Side-chain edits to a minibinder against a PadR transcription regulator

The surface covered by the binder lay across helices and strands of the target, a PadR N-terminal domain-containing transcription regulator. The helical part presented tyrosines, a glutamate and an asparagine, and the strands added a tryptophan, a proline, a glutamine and basic residues.

Target sequence: MNETFVTNWKSQVKKGTLTFIILNVLKNNEYYGYELIEQIRKHTEIEIAEGTLYPLMNRLKTEELVDSKWVEQETGIPRKYYSLTKAGIETLSQMNIYWENLEKSIKKIIQ

Starting binder, 63 residues: LDNLSRREKERIKKRLREIMAVLSELIRLVDAAANGENEKEARRIKAQLFDMKAMADSIEQDL

Structure prediction before any mutation:
Amino acid sequence: MNETFVTNWKSQVKKGTLTFIILNVLKNNEYYGYELIEQIRKHTEIEIAEGTLYPLMNRLKTEELVDSKWVEQETGIPRKYYSLTKAGIETLSQMNIYWENLEKSIKKIIQ
Amino acid sequence: LDNLSRREKERIKKRLREIMAVLSELIRLVDAAANGENEKEARRIKAQLFDMKAMADSIEQDL
């Protein structure tokens, strides 16, 4: 069994699906950075490096799929929450349609 | 008259990236120290460190 090939393949799948996962996590809730990392780990066991999160979220903001807002905490320290934009919701809907069709097709190939 | 130059902005951005790197190191240290007895405190400190990173990133993006 070629274990190195499987490890590399898993890495590629994670990279290729991370944006899709993030948008789906934000579909139902607003989260701040730490919560978002924890939600993804909890549901998918994907670990997002701390240095990866903000460049990725800033790119999604540039694509107009995600927005952010500062919310004052009880401590007085502001916290940055992320949410989907209207365009983000619509875009995710199309991504979900494509994903469902792909999954169905792959299942036919597998058996 | 009163705006930072491109060179000044880039120097500030570089320092902000360094701050974010140090904050990431601190998060790893908190993770390494975390256990069942201190879990709530560890999560609180990490959340604060993430808040600091978000502020640094926001300043960088606005420059």

All structures and outcomes here were computed by structure prediction, and no binding was measured.

In the starting model, the binder's first helix met target Glu50, while its second helix made most of the contacts, from target Tyr34 past Tyr54 to Trp70. A script chose the edits and made each mutant from the best design so far, called the template.

The first mutant changed methionine 55 to isoleucine and aspartate 57 to phenylalanine, both in the binder's second helix. What the pair did to predicted binding was strengthen it. Ile55 kept the methionine's contacts with target Trp70 and Pro78. Phe57 gave up the aspartate's hydrogen bond to target Asn58 but lay against Tyr54, Pro55 and Asn58, and binder Gln61 now hydrogen-bonded to that asparagine. The ring plausibly suited this largely nonpolar patch, though its share was not isolated. Both edits were kept.

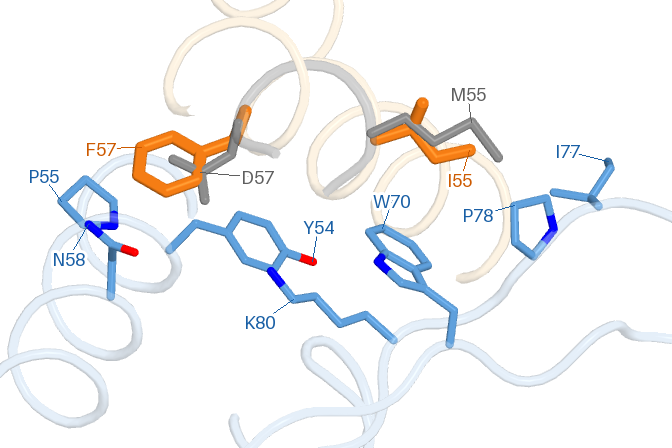
Methionine 55 to isoleucine and aspartate 57 to phenylalanine, with old side chains gray, new ones orange, and target residues including Tyr54, Asn58 and Trp70 blue. Dashes in these pictures mark polar contacts in a single prediction; some don't hold up in repeat predictions, and the text doesn't count them.

The second mutant changed leucine 1 to methionine and arginine 43 to lysine. Predicted affinity improved over the template. Position 1, at the binder's tip, had no lasting target contact either way. In the second helix, Lys43 still touched target Tyr34 but lacked the arginine's salt bridge to Glu38. Target Glu50 switched its salt bridge from binder Arg28 to Lys53, which now leaned on it but no longer hydrogen-bonded to its backbone. These exchanges did not clearly explain the gain. Both edits were carried forward.

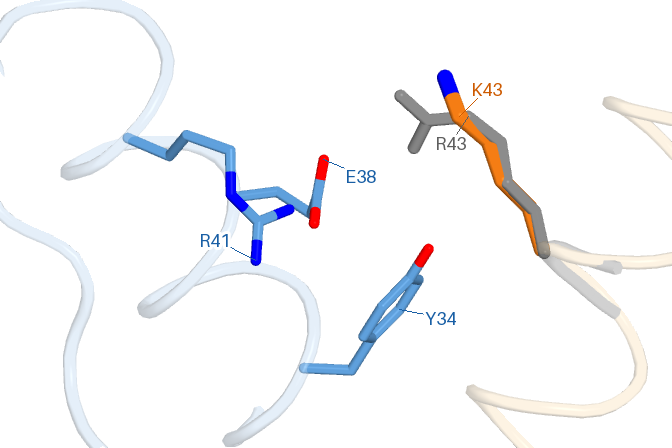
Arginine 43 to lysine, beside target Tyr34, Glu38 and Arg41.

The third mutant, reverting isoleucine 55 to methionine, was predicted to bind more weakly than the template. Methionine touched target Pro78 but lost Trp70, and binder contacts with target Tyr34 and Glu50 also thinned. A branched, less flexible side chain may have settled better against the two rings. Isoleucine stayed.

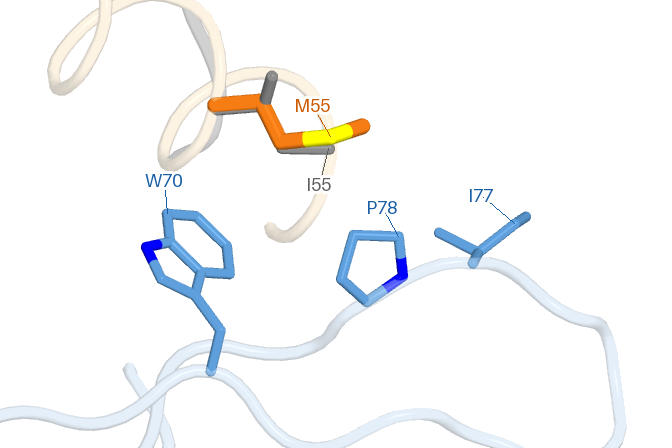
Isoleucine 55 to methionine, beside target Trp70, Ile77 and Pro78.

The fourth mutant changed alanine 54 to tryptophan, which greatly weakened modelled binding. The alanine's methyl group had rested on target Tyr54 and Trp70, in the middle of the interface. With tryptophan, the binder could not be placed reliably, probably because so large a ring had no room there. The edit was dropped.

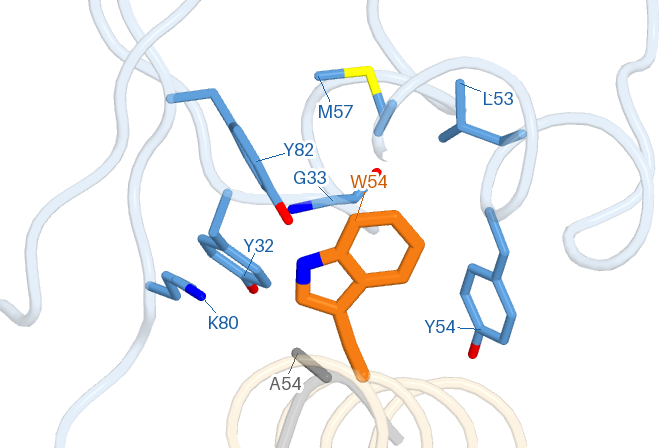
Alanine 54 to tryptophan, among target Tyr32, Tyr54, Lys80 and Tyr82.

The fifth mutant changed aspartate 51 to glutamate. Expected affinity declined sharply from the template. From the second helix, Asp51 had hydrogen-bonded to target Gln73 and formed a salt bridge with Arg79, whereas the mutant gave no trustworthy complex. Since the charge was unchanged, the extra methylene may have carried the carboxylate out of position. Aspartate was retained.

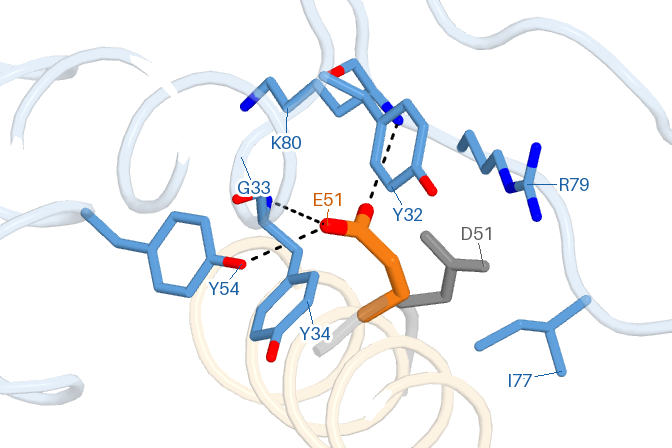
Aspartate 51 to glutamate, near target Tyr32, Ile77 and Arg79.

The sixth mutant, with phenylalanine 50 to lysine and phenylalanine 57 to methionine, had far weaker computed binding than the template. Binder Phe50 had nestled among target Tyr34, Ile37, Glu50 and Tyr54, and Phe57 had covered target Tyr54, Pro55 and Asn58. No dependable arrangement emerged without the two rings. Burying a lysine's charge was a likely cost, but the edits could not be judged separately, and neither was kept.

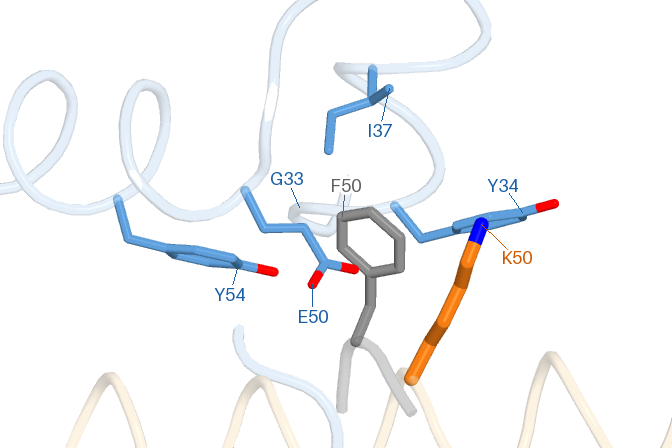
Phenylalanine 50 to lysine, among target Tyr34, Ile37, Glu50 and Tyr54.

The seventh mutant combined serine 24 to arginine with aspartate 51 to glutamate. Their effect on predicted binding was to weaken it greatly. Ser24, in the binder's first helix, had hydrogen-bonded to target Glu50, and Asp51 had held target Gln73 and Arg79. The new model was too uncertain to read contacts from. Glutamate alone had already done similar harm, so this said little about the arginine. Both were discarded.

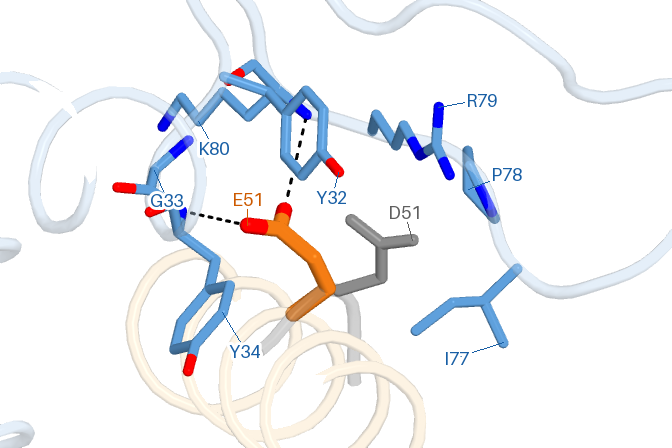
Aspartate 51 to glutamate, with target Tyr32, Ile77, Pro78 and Arg79.

The eighth mutant changed lysine 53 to tyrosine in the second helix. Predicted affinity showed a large improvement over the template. The lysine had formed a salt bridge with target Glu50. The tyrosine lay against both Glu50 and Tyr54 of the target, and binder Arg28 recovered its own bridge to Glu50. The ring thus seemed to add buried surface while the glutamate still had a charged partner. This mutant became the template.

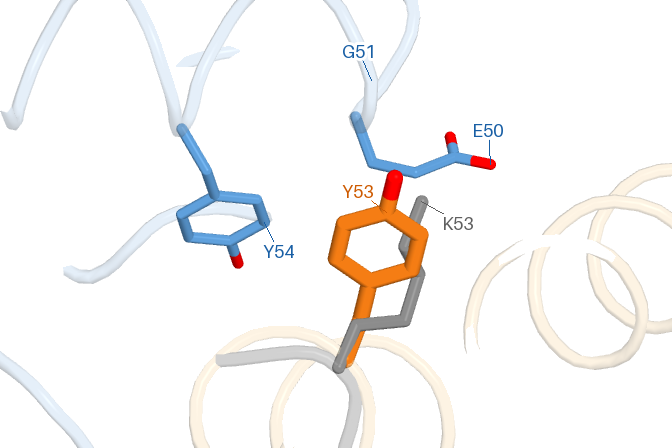
Lysine 53 to tyrosine, beside target Glu50, Gly51 and Tyr54.

The ninth mutant, tyrosine 53 to alanine, was modelled as binding far more weakly than the template. Alanine hardly reached target Glu50 and Tyr54. Binder Arg28 also lost its salt bridge, and binder Phe50 its packing against target Tyr54, suggesting that the tyrosine supported neighbouring contacts as well as making its own. Tyrosine stayed.

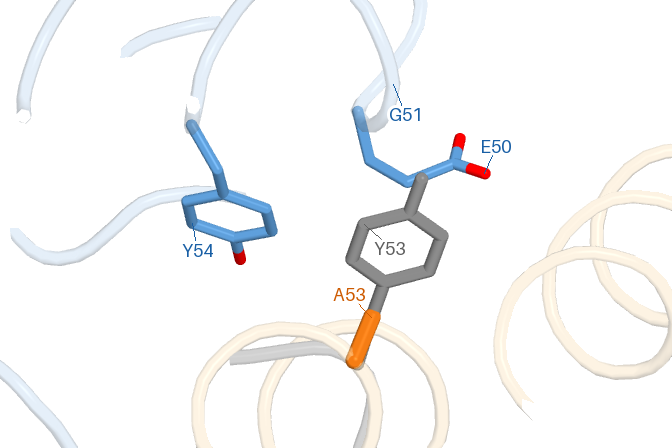
Tyrosine 53 to alanine, beside target Glu50, Gly51 and Tyr54.

The tenth mutant changed phenylalanine 50 to lysine and tyrosine 53 to phenylalanine. What these edits did to computed binding was weaken it severely. Both original rings had touched target Glu50 and Tyr54, and the mutant found no convincing position on the target. Suspicion fell on the lysine, shared with the sixth mutant and more drastic than removing a hydroxyl, but it was never tested alone. The template stood.

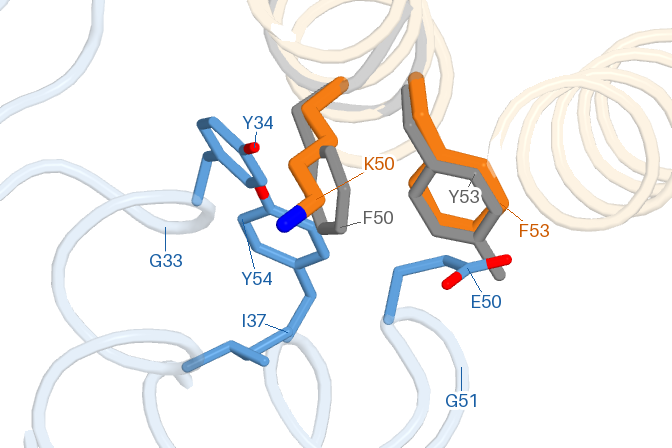
Phenylalanine 50 to lysine and tyrosine 53 to phenylalanine, laid onto the template's pose near target Tyr34, Glu50 and Tyr54.

The eleventh mutant returned lysine 43 to arginine. Expected affinity showed no real departure from the template. Either side chain only grazed target Tyr34, so the choice between these basic residues appeared to matter little at the edge of this interface. Lysine remained.

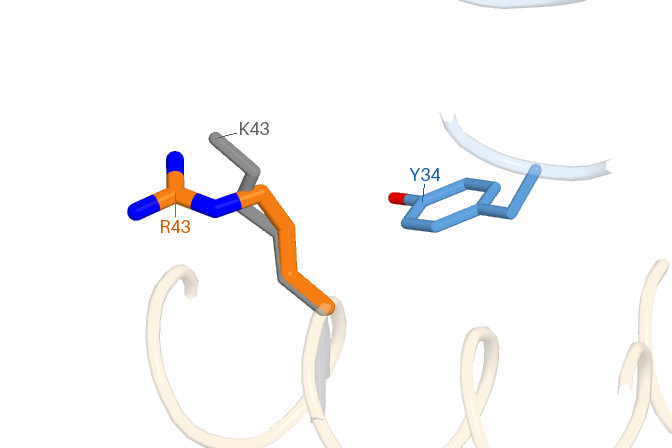
Lysine 43 to arginine, beside target Tyr34.

The twelfth mutant, phenylalanine 57 to tyrosine, had predicted binding on par with the template. Both rings covered target Tyr54, Pro55 and Asn58, and the hydroxyl gained no evident partner. The shared ring presumably did the work, and phenylalanine was left in place.

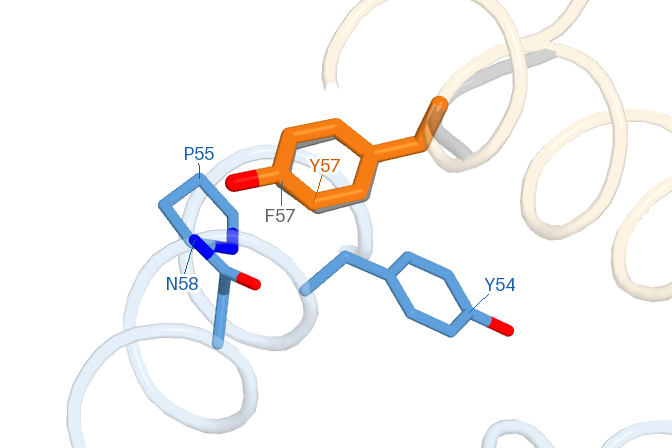
Phenylalanine 57 to tyrosine, against target Tyr54, Pro55 and Asn58.

The thirteenth mutant changed isoleucine 55 to methionine and phenylalanine 57 to threonine, which together weakened modelled binding. Methionine reached both target Trp70 and Pro78 this time, but threonine touched only target Tyr54. Binder Ser58 left target Trp70, binder Phe50 lost its backbone hydrogen bond to target Tyr54, and binder Gln61 touched target Asn58 without hydrogen-bonding. Reduced coverage at 57 may have contributed, although methionine had been unfavourable by itself. Neither edit was adopted.

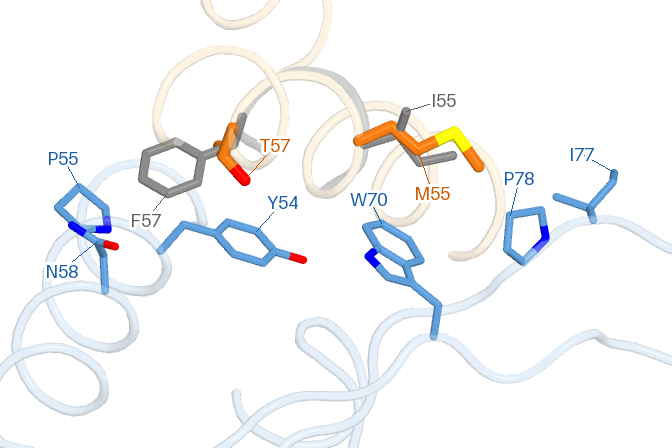
Isoleucine 55 to methionine and phenylalanine 57 to threonine, with target Tyr54, Asn58, Trp70 and Pro78.

The fourteenth mutant changed phenylalanine 50 to tyrosine and aspartate 51 to glutamate. Computed affinity declined from the template. Tyr50 kept most of the phenylalanine's contacts, though not its packing against target Tyr54. Glu51 held the salt bridge to target Arg79 but lost Gln73, touching target Tyr32 and Ile77 instead, and binder Met52 and Ile55 also met Ile77. This fitted the idea that glutamate was too long to serve both polar partners. The contacts did not explain why the decline was milder than with glutamate alone. Both edits were dropped.

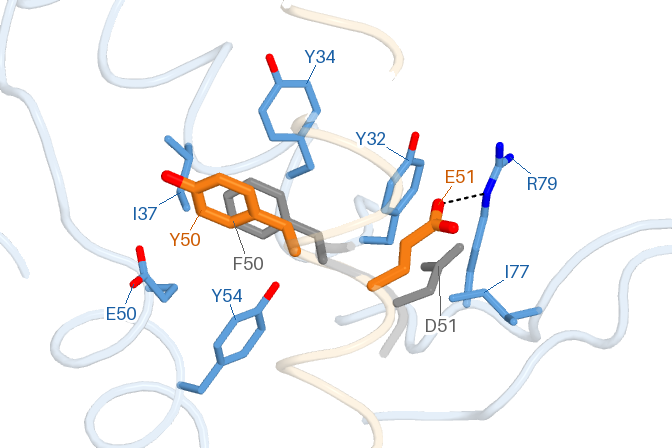
Phenylalanine 50 to tyrosine and aspartate 51 to glutamate, among target Tyr32, Tyr34, Tyr54, Ile77 and Arg79.

The fifteenth mutant, alanine 54 to arginine, was expected to bind far more weakly than the template. Alanine had sat against target Tyr54, and with arginine no credible complex was obtained. As with tryptophan, crowding was the likely cause, perhaps worsened by burying a charge. Alanine stayed.

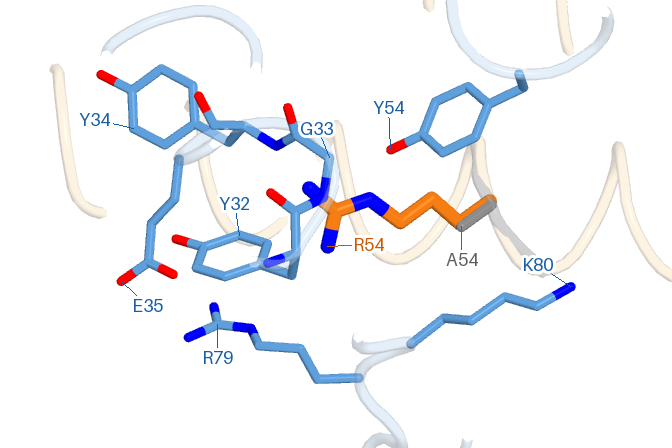
Alanine 54 to arginine, laid onto the template's pose near target Tyr54, Arg79 and Lys80.

The sixteenth mutant changed aspartate 51 to leucine. The effect on predicted binding was a large weakening. Leucine touched only target Ile77, giving up the hydrogen bond to Gln73 and the salt bridge to Arg79. Binder Ile55 also lost target Pro78, and binder Ser58 lost target Trp70. Leucine resembles aspartate in shape, so the missing carboxylate was the probable reason. The edit was not kept.

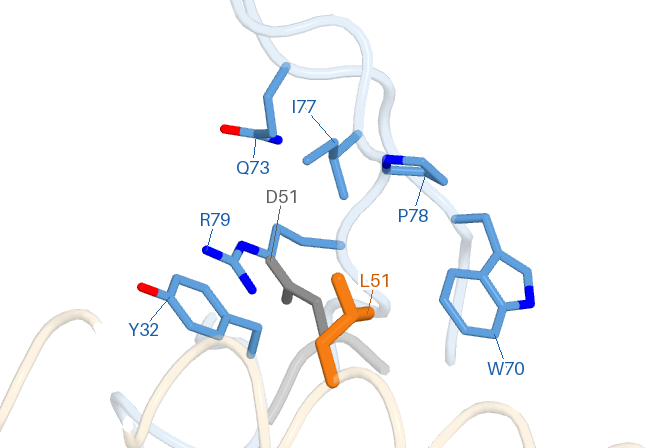
Aspartate 51 to leucine, near target Gln73, Ile77 and Arg79.

The best design overall was the eighth mutant, which had a confidently modelled interface and was predicted to bind far better than the start. It carried leucine 1 to methionine, arginine 43 to lysine, lysine 53 to tyrosine, methionine 55 to isoleucine and aspartate 57 to phenylalanine.

Final sequence: MDNLSRREKERIKKRLREIMAVLSELIRLVDAAANGENEKEAKRIKAQLFDMYAIAFSIEQDL

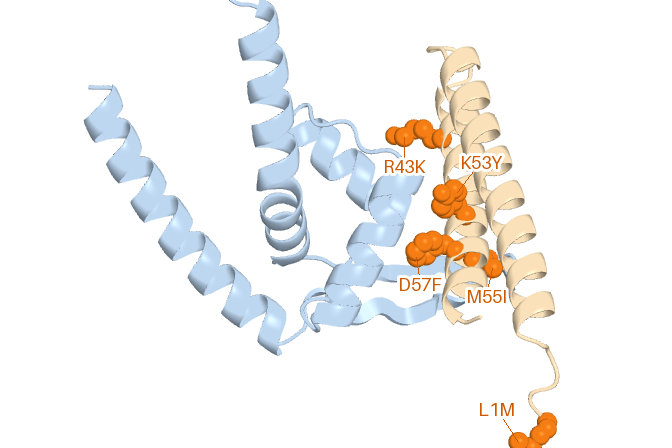
The whole final complex, with the target pale blue, the binder pale orange and the side chains that differ from the start as orange spheres.

The predictions favoured a second helix that surrounded target Tyr54 with aromatic rings: phenylalanine at binder position 50, tyrosine at 53, and phenylalanine or tyrosine at 57, with a small alanine at 54 between them. Toward the target's strands, they preferred aspartate at 51 for Gln73 and Arg79, and isoleucine at 55 for Trp70 and Pro78. Binder Ser24, Ile27 and Arg28 engaged target Glu50 from the first helix, though none was edited alone. The changes to avoid, by these predictions, were bulk at 54, a longer or nonpolar side chain at 51, truncation at 53, methionine at 55 and, on the evidence of paired edits only, lysine at 50 or loss of the ring at 57.